The surface this nanobody covers, on a thioredoxin family protein from Bacillaceae, is a patch of loops and short stretches of helix, with exposed aromatic and aliphatic side chains bordered by polar and charged ones. Every structure and binding outcome here is a prediction, with no experiment behind it.

Target sequence: MNDKKSIIYFYTKNNCKLCEDVKQLLQILQMDYQFTIVEQNIYKNDTLLEKYFLHIPVVKAGDMEISAEEISFATLEQFLQEHLT

Starting nanobody: QVQLVESGGGLVQAGGSLTLSCVASGRTDGIEQMGWFRQAPGKEREFVAAIEIFEGTTNYADSVKGRFTISRDDAKNTVYLQMNSLKPEETAVYYCAALAFYLVLGKLPPPAYWGQGTQVTVSS

Structure prediction before any mutation:
Amino acid sequence: MNDKKSIIYFYTKNNCKLCEDVKQLLQILQMDYQFTIVEQNIYKNDTLLEKYFLHIPVVKAGDMEISAEEISFATLEQFLQEHLT
Amino acid sequence: QVQLVESGGGLVQAGGSLTLSCVASGRTDGIEQMGWFRQAPGKEREFVAAIEIFEGTTNYADSVKGRFTISRDDAKNTVYLQMNSLKPEETAVYYCAALAFYLVLGKLPPPAYWGQGTQVTVSS
């Protein structure tokens, strides 16, 4: 039994259509890759807001991030292939 | 494309008050949030305050909580920063910033937009 999955952090806010679209891409990719999505609303944490205010939506695996202007289905899949363990 | 123009900076004595304005123009319907950053000489730019456009949620850097208020005029595409009880160490260039989403030829250009800044000088 595999007790651990890779964790993918997803930084977002409420009422963000692009953020919802990226979340749906992550959920589709969960069909082929094993990871847990930890969604974090940046307005609930001052440090997250300060860091990601101009970059959301952001997908983070370990120390690596991909942000709004870089994300497509293809680039998100490649990002996961490169940075999931 | 969004243009941001700040105004309201100037010289003020310690303990005084100042209100900054930021007017957004262009394709303002794509704006998701607006906020203020500041940069003092020789220091990195730091976050000051933010407002989320749809729900009106606000957040502040700890150093300014209780003294600064960010607000928005819905009719004018304008965001304000009311600064009370100003301290000399708050002397800085204050920048308006916005996160906005627009597709150009099916691609998202860099979504961060900045004003040119307004100087605030707080004398002791």
């Amino acid at each position: 039994m595999n007790d651990k999955k890779s964790i993918i952090y997803f930084y977002t806010k409420n009422n963000c259509k692009l953020c919802e679209d990226v979340k749906q891409l992550l959920q589709i990719l969960q069909m082929d890759y094993q990871f847990t999505i930890v969604e974090q609303n940046i307005y609930k944490n001052d440090t997250l807001l300060e860091k990601y205010f101009l970059h959301i939506p952001v997908v983070k695996a370990g120390d690596m991030e991909i942000s709004a202007e870089e994300i497509s289905f293809a680039t998100l899949e490649q990002f996961l292939q490169e940075h999931l363990t | 494309q969004v243009q941001l123009v700040e105004s309201g900076g100037g010289l003020v004595q310690a303990g005084g008050s100042l209100t900054l304005s930021c007017v957004a123009s262009g394709r303002t319907d794509g704006i998701e949030q607006m906020g203020w950053f500041r940069q003092a000489p020789g220091k990195e730019r730091e976050f000051v305050a933010a407002i989320e456009i749809f729900e009106g949620t606000t957040n502040y850097a700890d150093s300014v909580k209780g003294r600064f208020t960010i607000s928005r005029d819905d009719a004018k595409n304008t965001v304000y920063l009311q600064m009370n009880s100003l301290k000399p160490e708050e002397t800085a260039v204050y920048y308006c910033a916005a996160l906005a989403f627009y597709l150009v030829l099916g691609k998202l250009p860099p979504p961060a937009y900045w004003g040119q800044g307004t100087q605030v000088t707080v004398s002791s």

Numbering is sequential along each chain, with no antibody scheme applied. Substitutions are always in the binder, and target residues are marked as such. Each step is made on the current lead and compared with it.

The first step is Q33H+F101Y. In CDR1, Q33 rests against target K13, Y43 and F53, hydrogen bonding to the Y43 side chain and the F53 backbone, while F101 in CDR3 touches target L18. Computed binding goes up, and both substitutions are carried forward. H33 keeps the glutamine's contacts. Y101 still meets target L18, and adds contact with C16 and a hydrogen bond to the I56 backbone. A hydroxyl that anchors the ring is an attractive explanation, though the histidine may contribute too.

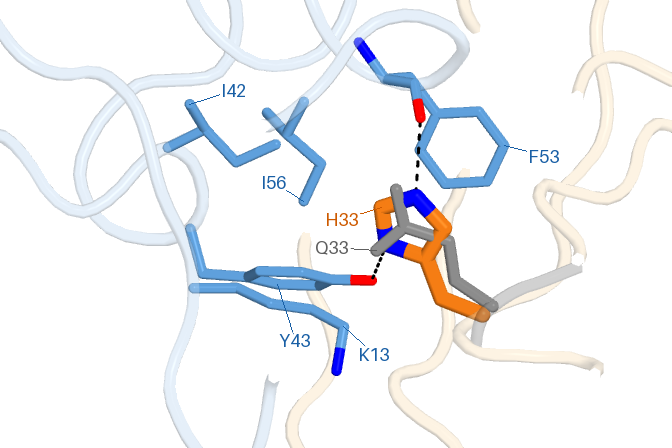
Q33H beside target K13, Y43 and F53, with the old side chain gray, the new one orange and target residues blue. Only one of the repeated predictions is pictured each time, with dashes for its possible hydrogen bonds; the text follows the consensus of the predictions, so the two can differ.

Next is F54G+Y101K. F54 in CDR2 lies against target N15, and Y101 has the contacts just described. Computed binding goes down sharply, and the model cannot place the binder reliably. Glycine removes a side chain and loosens the loop, while lysine puts a charge where a ring met nonpolar surface. Either could be responsible.

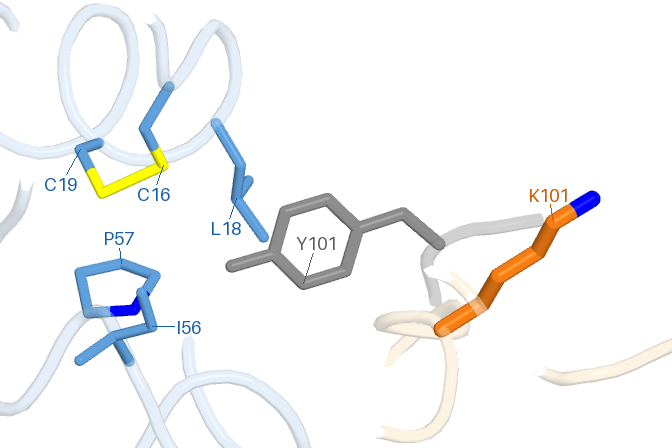
Y101K with target C16, L18 and I56 nearby.

G35D changes a CDR1 glycine that only grazes target F53. The result is a large drop in computed binding, with no trustworthy docking. There is probably little room here, and a carboxylate buried beside a phenyl ring would give up its water for no polar partner.

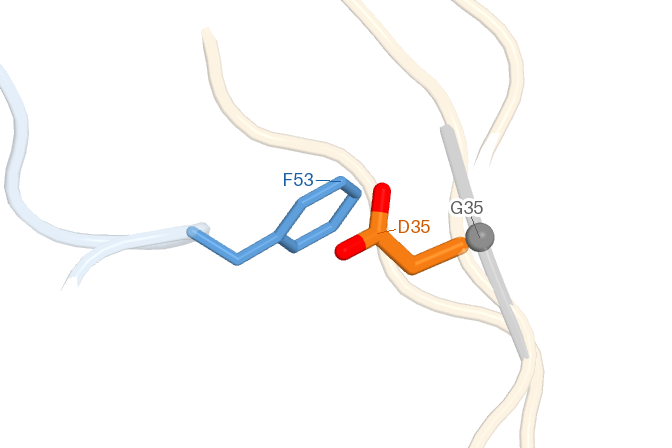
G35D near target F53, with the variant overlaid on the earlier design's pose.

L105N replaces a CDR3 leucine that has no consistent contact with the target. Computed binding goes up, and this variant becomes the current lead. The asparagine makes no lasting contact either, so the interface offers no explanation. A polar side chain may simply suit this part of the loop better.

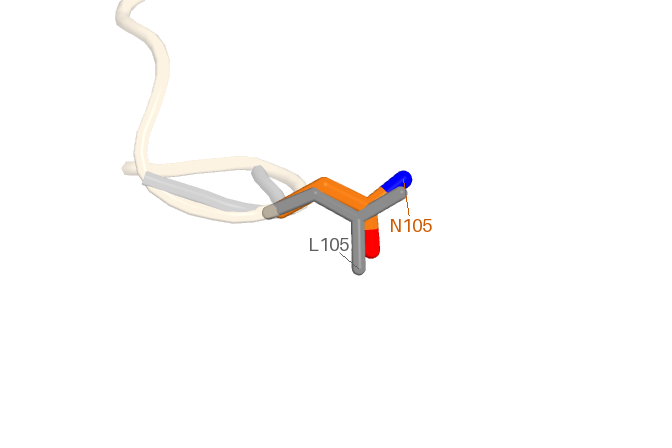
L105N, with no target residue close enough to draw.

At the base of CDR3, A97P alters an alanine that sits against target L54. Computed binding falls a long way. Proline still touches that leucine, but elsewhere binder E32 loses its salt bridge to target K13 and shifts toward C16 and K17, and binder F47 loses a backbone hydrogen bond involving target E50. Proline has no backbone NH and fits poorly within a strand, so it may distort the support for the binding loops.

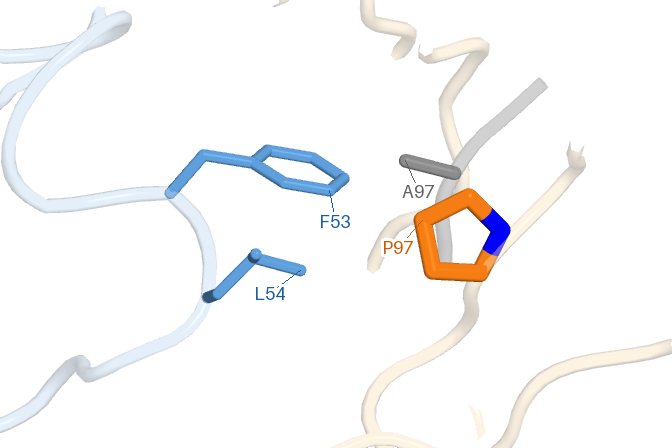
A97P next to target F53 and L54.

Then comes F54I+P109R, where F54 contacts target N15 and P109 in CDR3 just brushes target E69. Here computed binding goes up, and both substitutions join the current lead. I54 keeps the contact with target N15, R109 stays at the fringe of target E69, and binder E32 gains a backbone hydrogen bond with target K13. Arginine near an acidic residue could help electrostatically, but no salt bridge appears, and neither substitution can be credited alone.

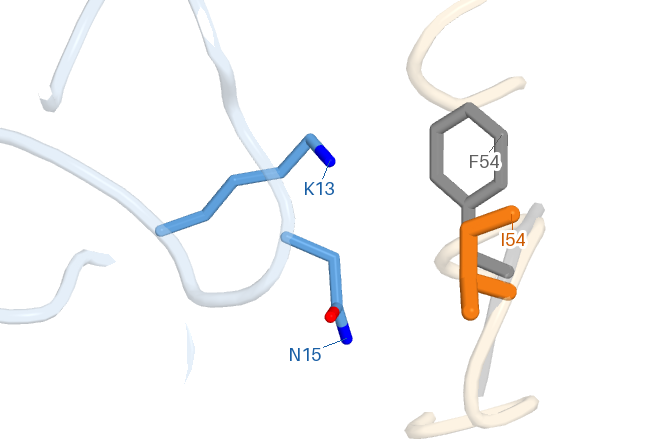
F54I alongside target K13 and N15.

I54Y puts a ring in place of the isoleucine touching target N15. Computed binding holds about level, so I54 stays. Tyrosine makes the same contact, although the new backbone hydrogen bond between binder E32 and target K13 disappears. This position seems to accept either a branched or an aromatic side chain.

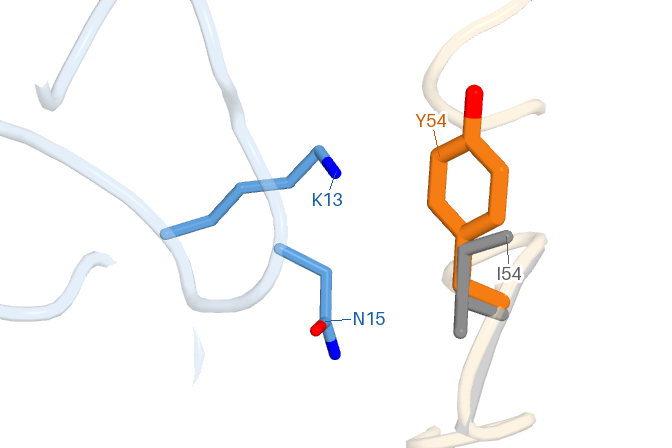
I54Y alongside target K13 and N15.

H33D+E52D changes two residues that both lie against target K13 and Y43. H33 also hydrogen bonds to target Y43 and the F53 backbone, while E52 in CDR2 has a salt bridge to target K13 and a backbone hydrogen bond with Y43. Computed binding goes down steeply. Both aspartates pair with the lysine, but D33 loses the bond to the target F53 backbone, and D52 no longer packs closely against either neighbor. Unlike glutamine or histidine, a charged aspartate cannot donate a hydrogen bond. With binder E32 also nearby, the pair may crowd too much negative charge around one lysine.

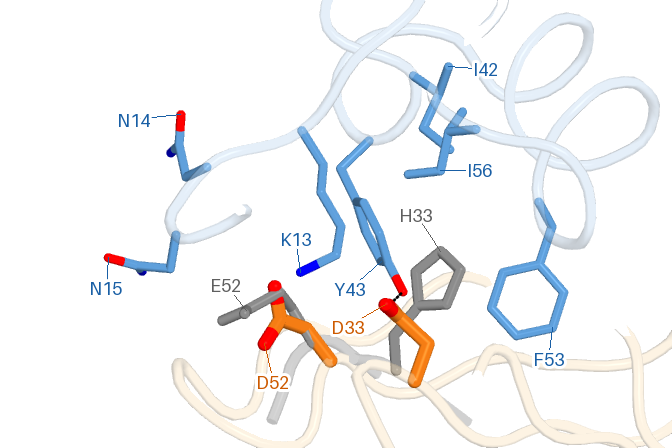
H33D+E52D among target K13, Y43 and F53.

In I51T+Y101W, the CDR2 isoleucine is only marginally in touch with target Y43, whereas the tyrosine meets target C16 and L18 and bonds to the I56 backbone. A large fall in computed binding follows. T51 remains peripheral. W101 contacts target L18 and P57 but loses C16 and the hydrogen bond, which suggests that extra ring area cannot replace a well-placed hydroxyl. Threonine might also weaken the nanobody's own packing.

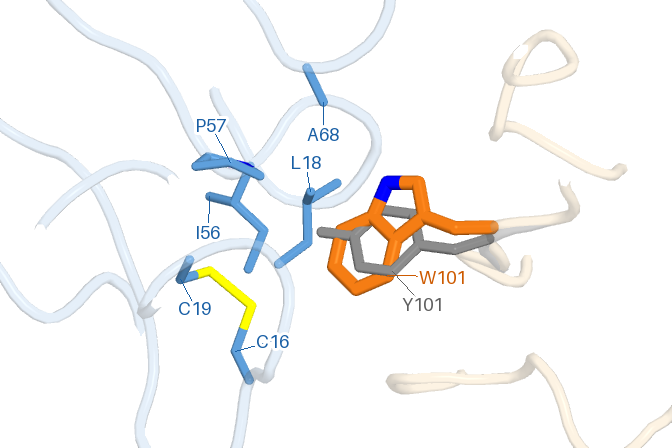
Y101W with target C16, L18, I56 and P57.

E52K+L99I takes the glutamate paired with target K13 together with a CDR3 leucine nestled against target L54 and I56. Computed binding drops heavily, and no dependable complex emerges. Facing a lysine with another lysine is the obvious suspect, though isoleucine's branch near the backbone could also spoil the fit at 99.

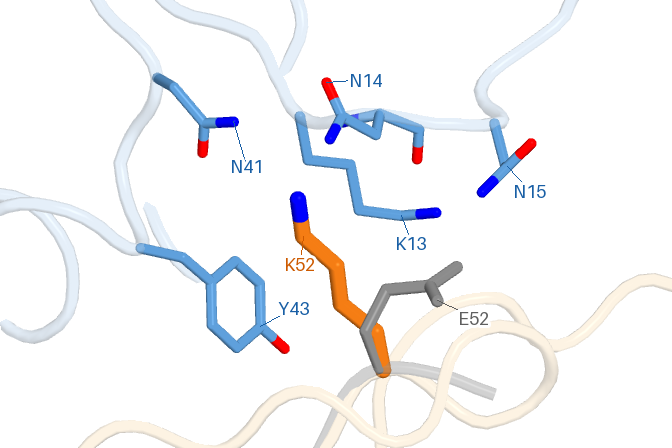
E52K near target K13 and Y43, with the variant overlaid on the earlier design's pose.

Y101L changes only the tyrosine that touches target C16 and L18 and bonds to the I56 backbone. Computed binding goes down by a wide margin. Of those contacts, leucine retains just target L18, and binder H33 also slips away from target K13. This isolates position 101, where hydrophobicity alone appears insufficient. Phenylalanine and tryptophan also lacked the backbone bond, so tyrosine's reach and hydroxyl probably matter.

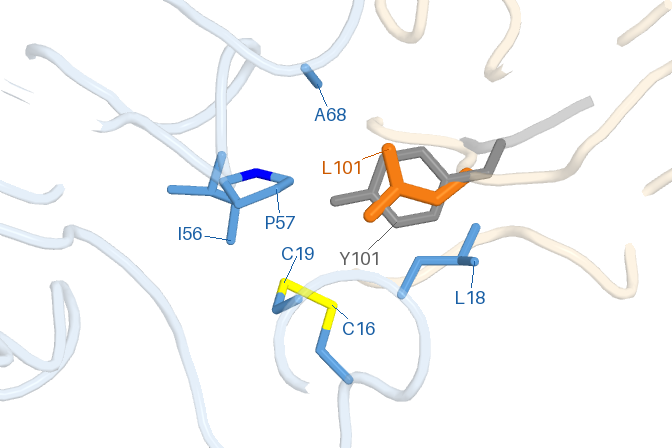
Y101L with target C16, L18 and I56.

A50K+A98I enlarges two alanines. A50 in CDR2 is tucked against target Y43, L49 and F53, and A98 in CDR3 makes glancing contact with target L54. Computed binding is much lower, and the model settles on no clear arrangement. A long, charged lysine seems a poor match for the snug nonpolar space at 50, although added bulk at 98 may disturb CDR3 as well.

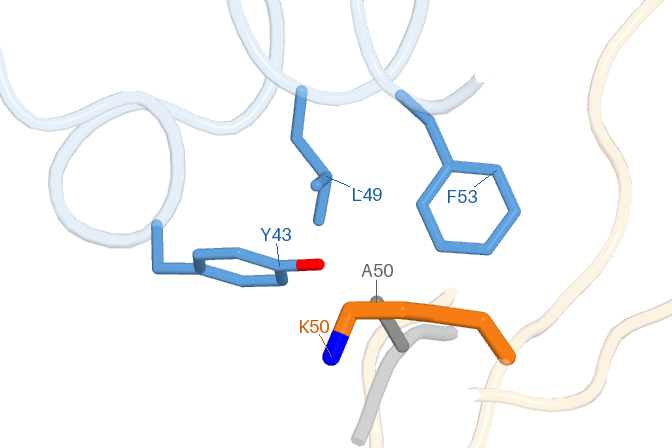
A50K facing target Y43, L49 and F53.

A112G removes a CDR3 methyl group that rests on target L54. Computed binding is essentially unchanged, and the current lead keeps its alanine. Glycine hardly reaches the leucine, but binder A97, L99 and W114 still surround it, which may make this methyl dispensable.

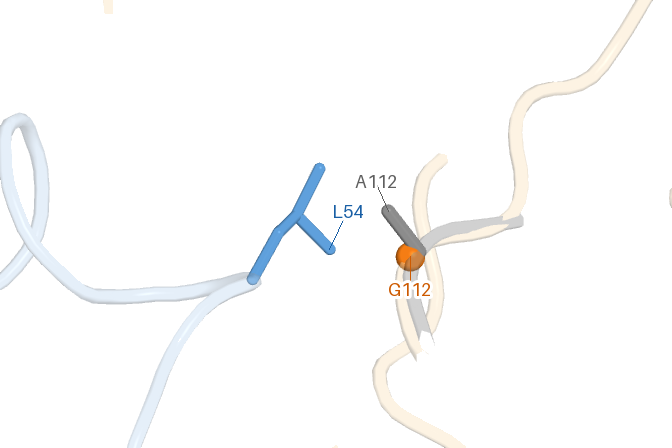
A112G beside target L54.

E55H+N59W swaps two polar CDR2 residues. E55 touches and hydrogen bonds to target N15, while N59 bonds to the target Y43 backbone and lies against L49. Computed binding goes down substantially, leaving no credible pose to inspect. Both hydrogen bonds are at risk, and tryptophan may be too large for the asparagine's space, but the two effects cannot be separated.

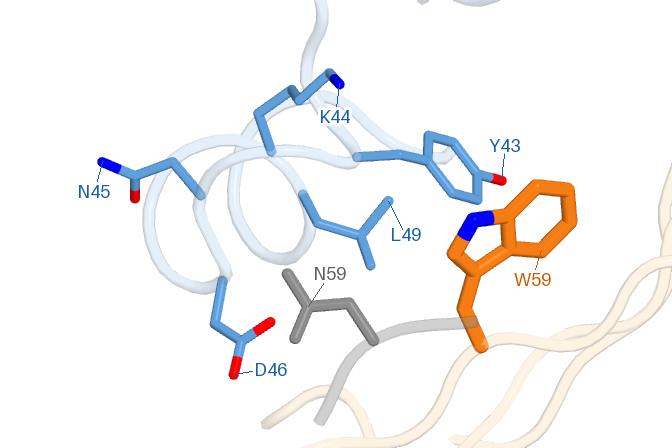
N59W near target Y43, D46 and L49.

With P110T+P111R, adjacent CDR3 prolines are replaced. P110 skims target E69, and P111 sits firmly against it. Computed binding goes down. T110 touches target A68, but R111 finds no stable partner despite the nearby acid. Binder L108 also leaves target A68 and E69 for L18. The prolines probably hold this stretch in a shape that fits the target's helix.

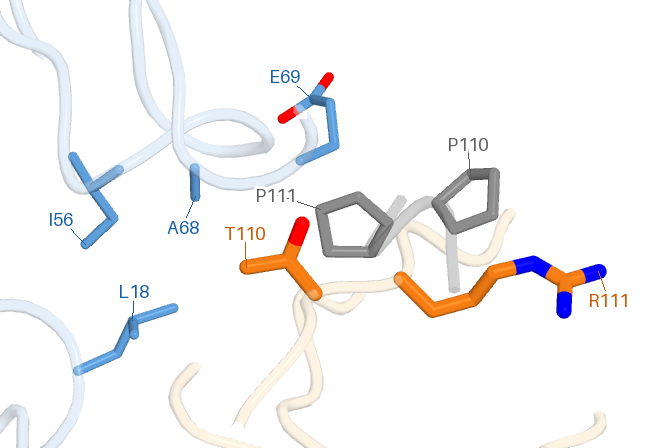
P110T+P111R near target A68 and E69, with the old binder overlaid on the new pose.

E52D by itself shortens the glutamate that contacts target K13 and Y43. Computed binding stays about the same, and E52 is retained. Aspartate preserves the packing, the salt bridge and the backbone hydrogen bond, so charge seems to matter more than length here. That points to H33D, alone or combined with D52, as the likely problem when the two were changed together.

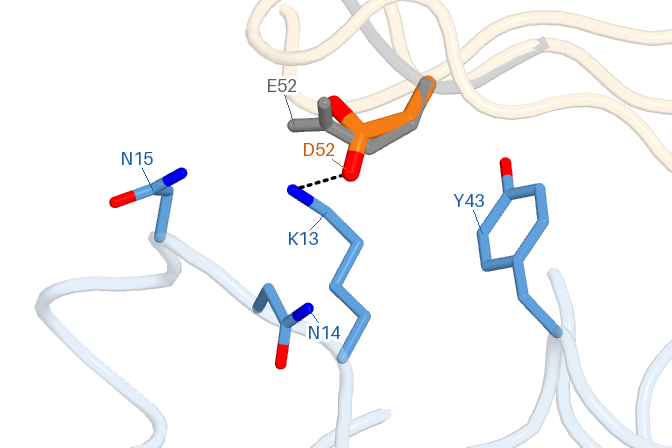
E52D with target K13, N14, N15 and Y43.

H33Y+I54Y replaces the histidine set among target K13, Y43 and F53 and the isoleucine touching target N15. Down goes computed binding, and by a lot, with no convincing placement of the binder. Since I54Y alone made little difference, H33Y is the likelier cause. Tyrosine is probably too long for a site that accommodates glutamine or histidine.

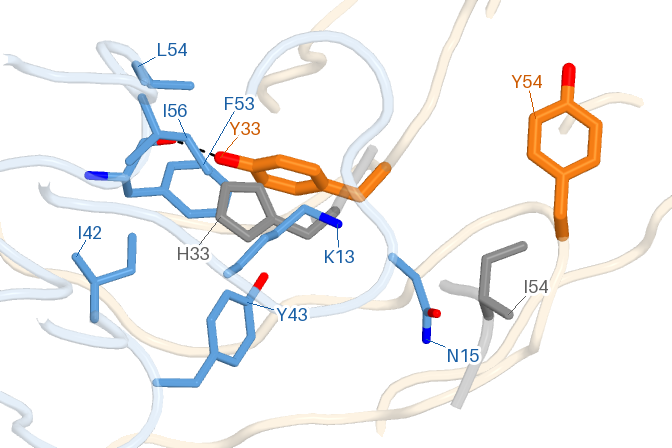
H33Y+I54Y with target K13, N15, Y43 and F53.

The best design overall is Q33H+F54I+F101Y+L105N+P109R. Its computed binding is far above that of the starting nanobody, and its interface is predicted with confidence.

Final sequence: QVQLVESGGGLVQAGGSLTLSCVASGRTDGIEHMGWFRQAPGKEREFVAAIEIIEGTTNYADSVKGRFTISRDDAKNTVYLQMNSLKPEETAVYYCAALAYYLVNGKLRPPAYWGQGTQVTVSS

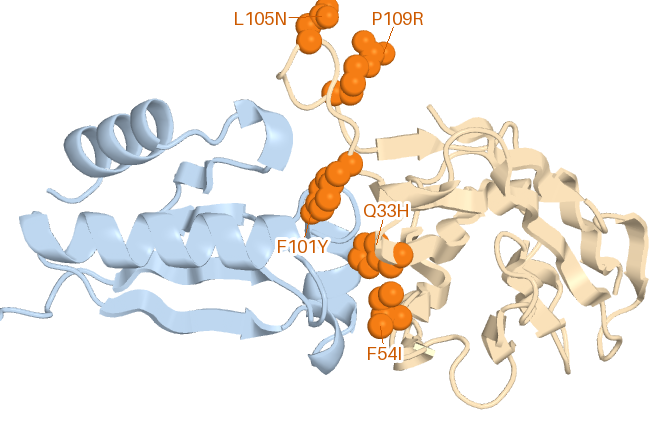
The whole final complex, with the target pale blue, the binder pale orange and side chains that differ from the start as orange spheres.

For this target, the predictions favor a compact hydrogen bond donor such as histidine at binder position 33, between target K13, Y43 and F53, and an acid of either length at 52 to pair with target K13, alongside binder E32. At 101 they favor tyrosine, which covers target C16 and L18 while bonding to the I56 backbone.

The nonpolar patch around target L49, F53 and L54 appears to want close-fitting partners. That means small residues at binder 35, 50 and 97, leucine at 99, and the framework aromatics F37, F47 and W114. Polar E55 and N59 and the prolines at 110 and 111 are also best kept, though each was changed only as part of a pair. There is more latitude at 54, which takes isoleucine or tyrosine, and at 112, which takes alanine or glycine. Asparagine is preferred over leucine at 105, away from the interface.

The predictions argue against putting charge into the nonpolar patch, facing target K13 with a positive residue, using aspartate or tyrosine at 33, introducing proline at 97, or giving up the tyrosine at 101.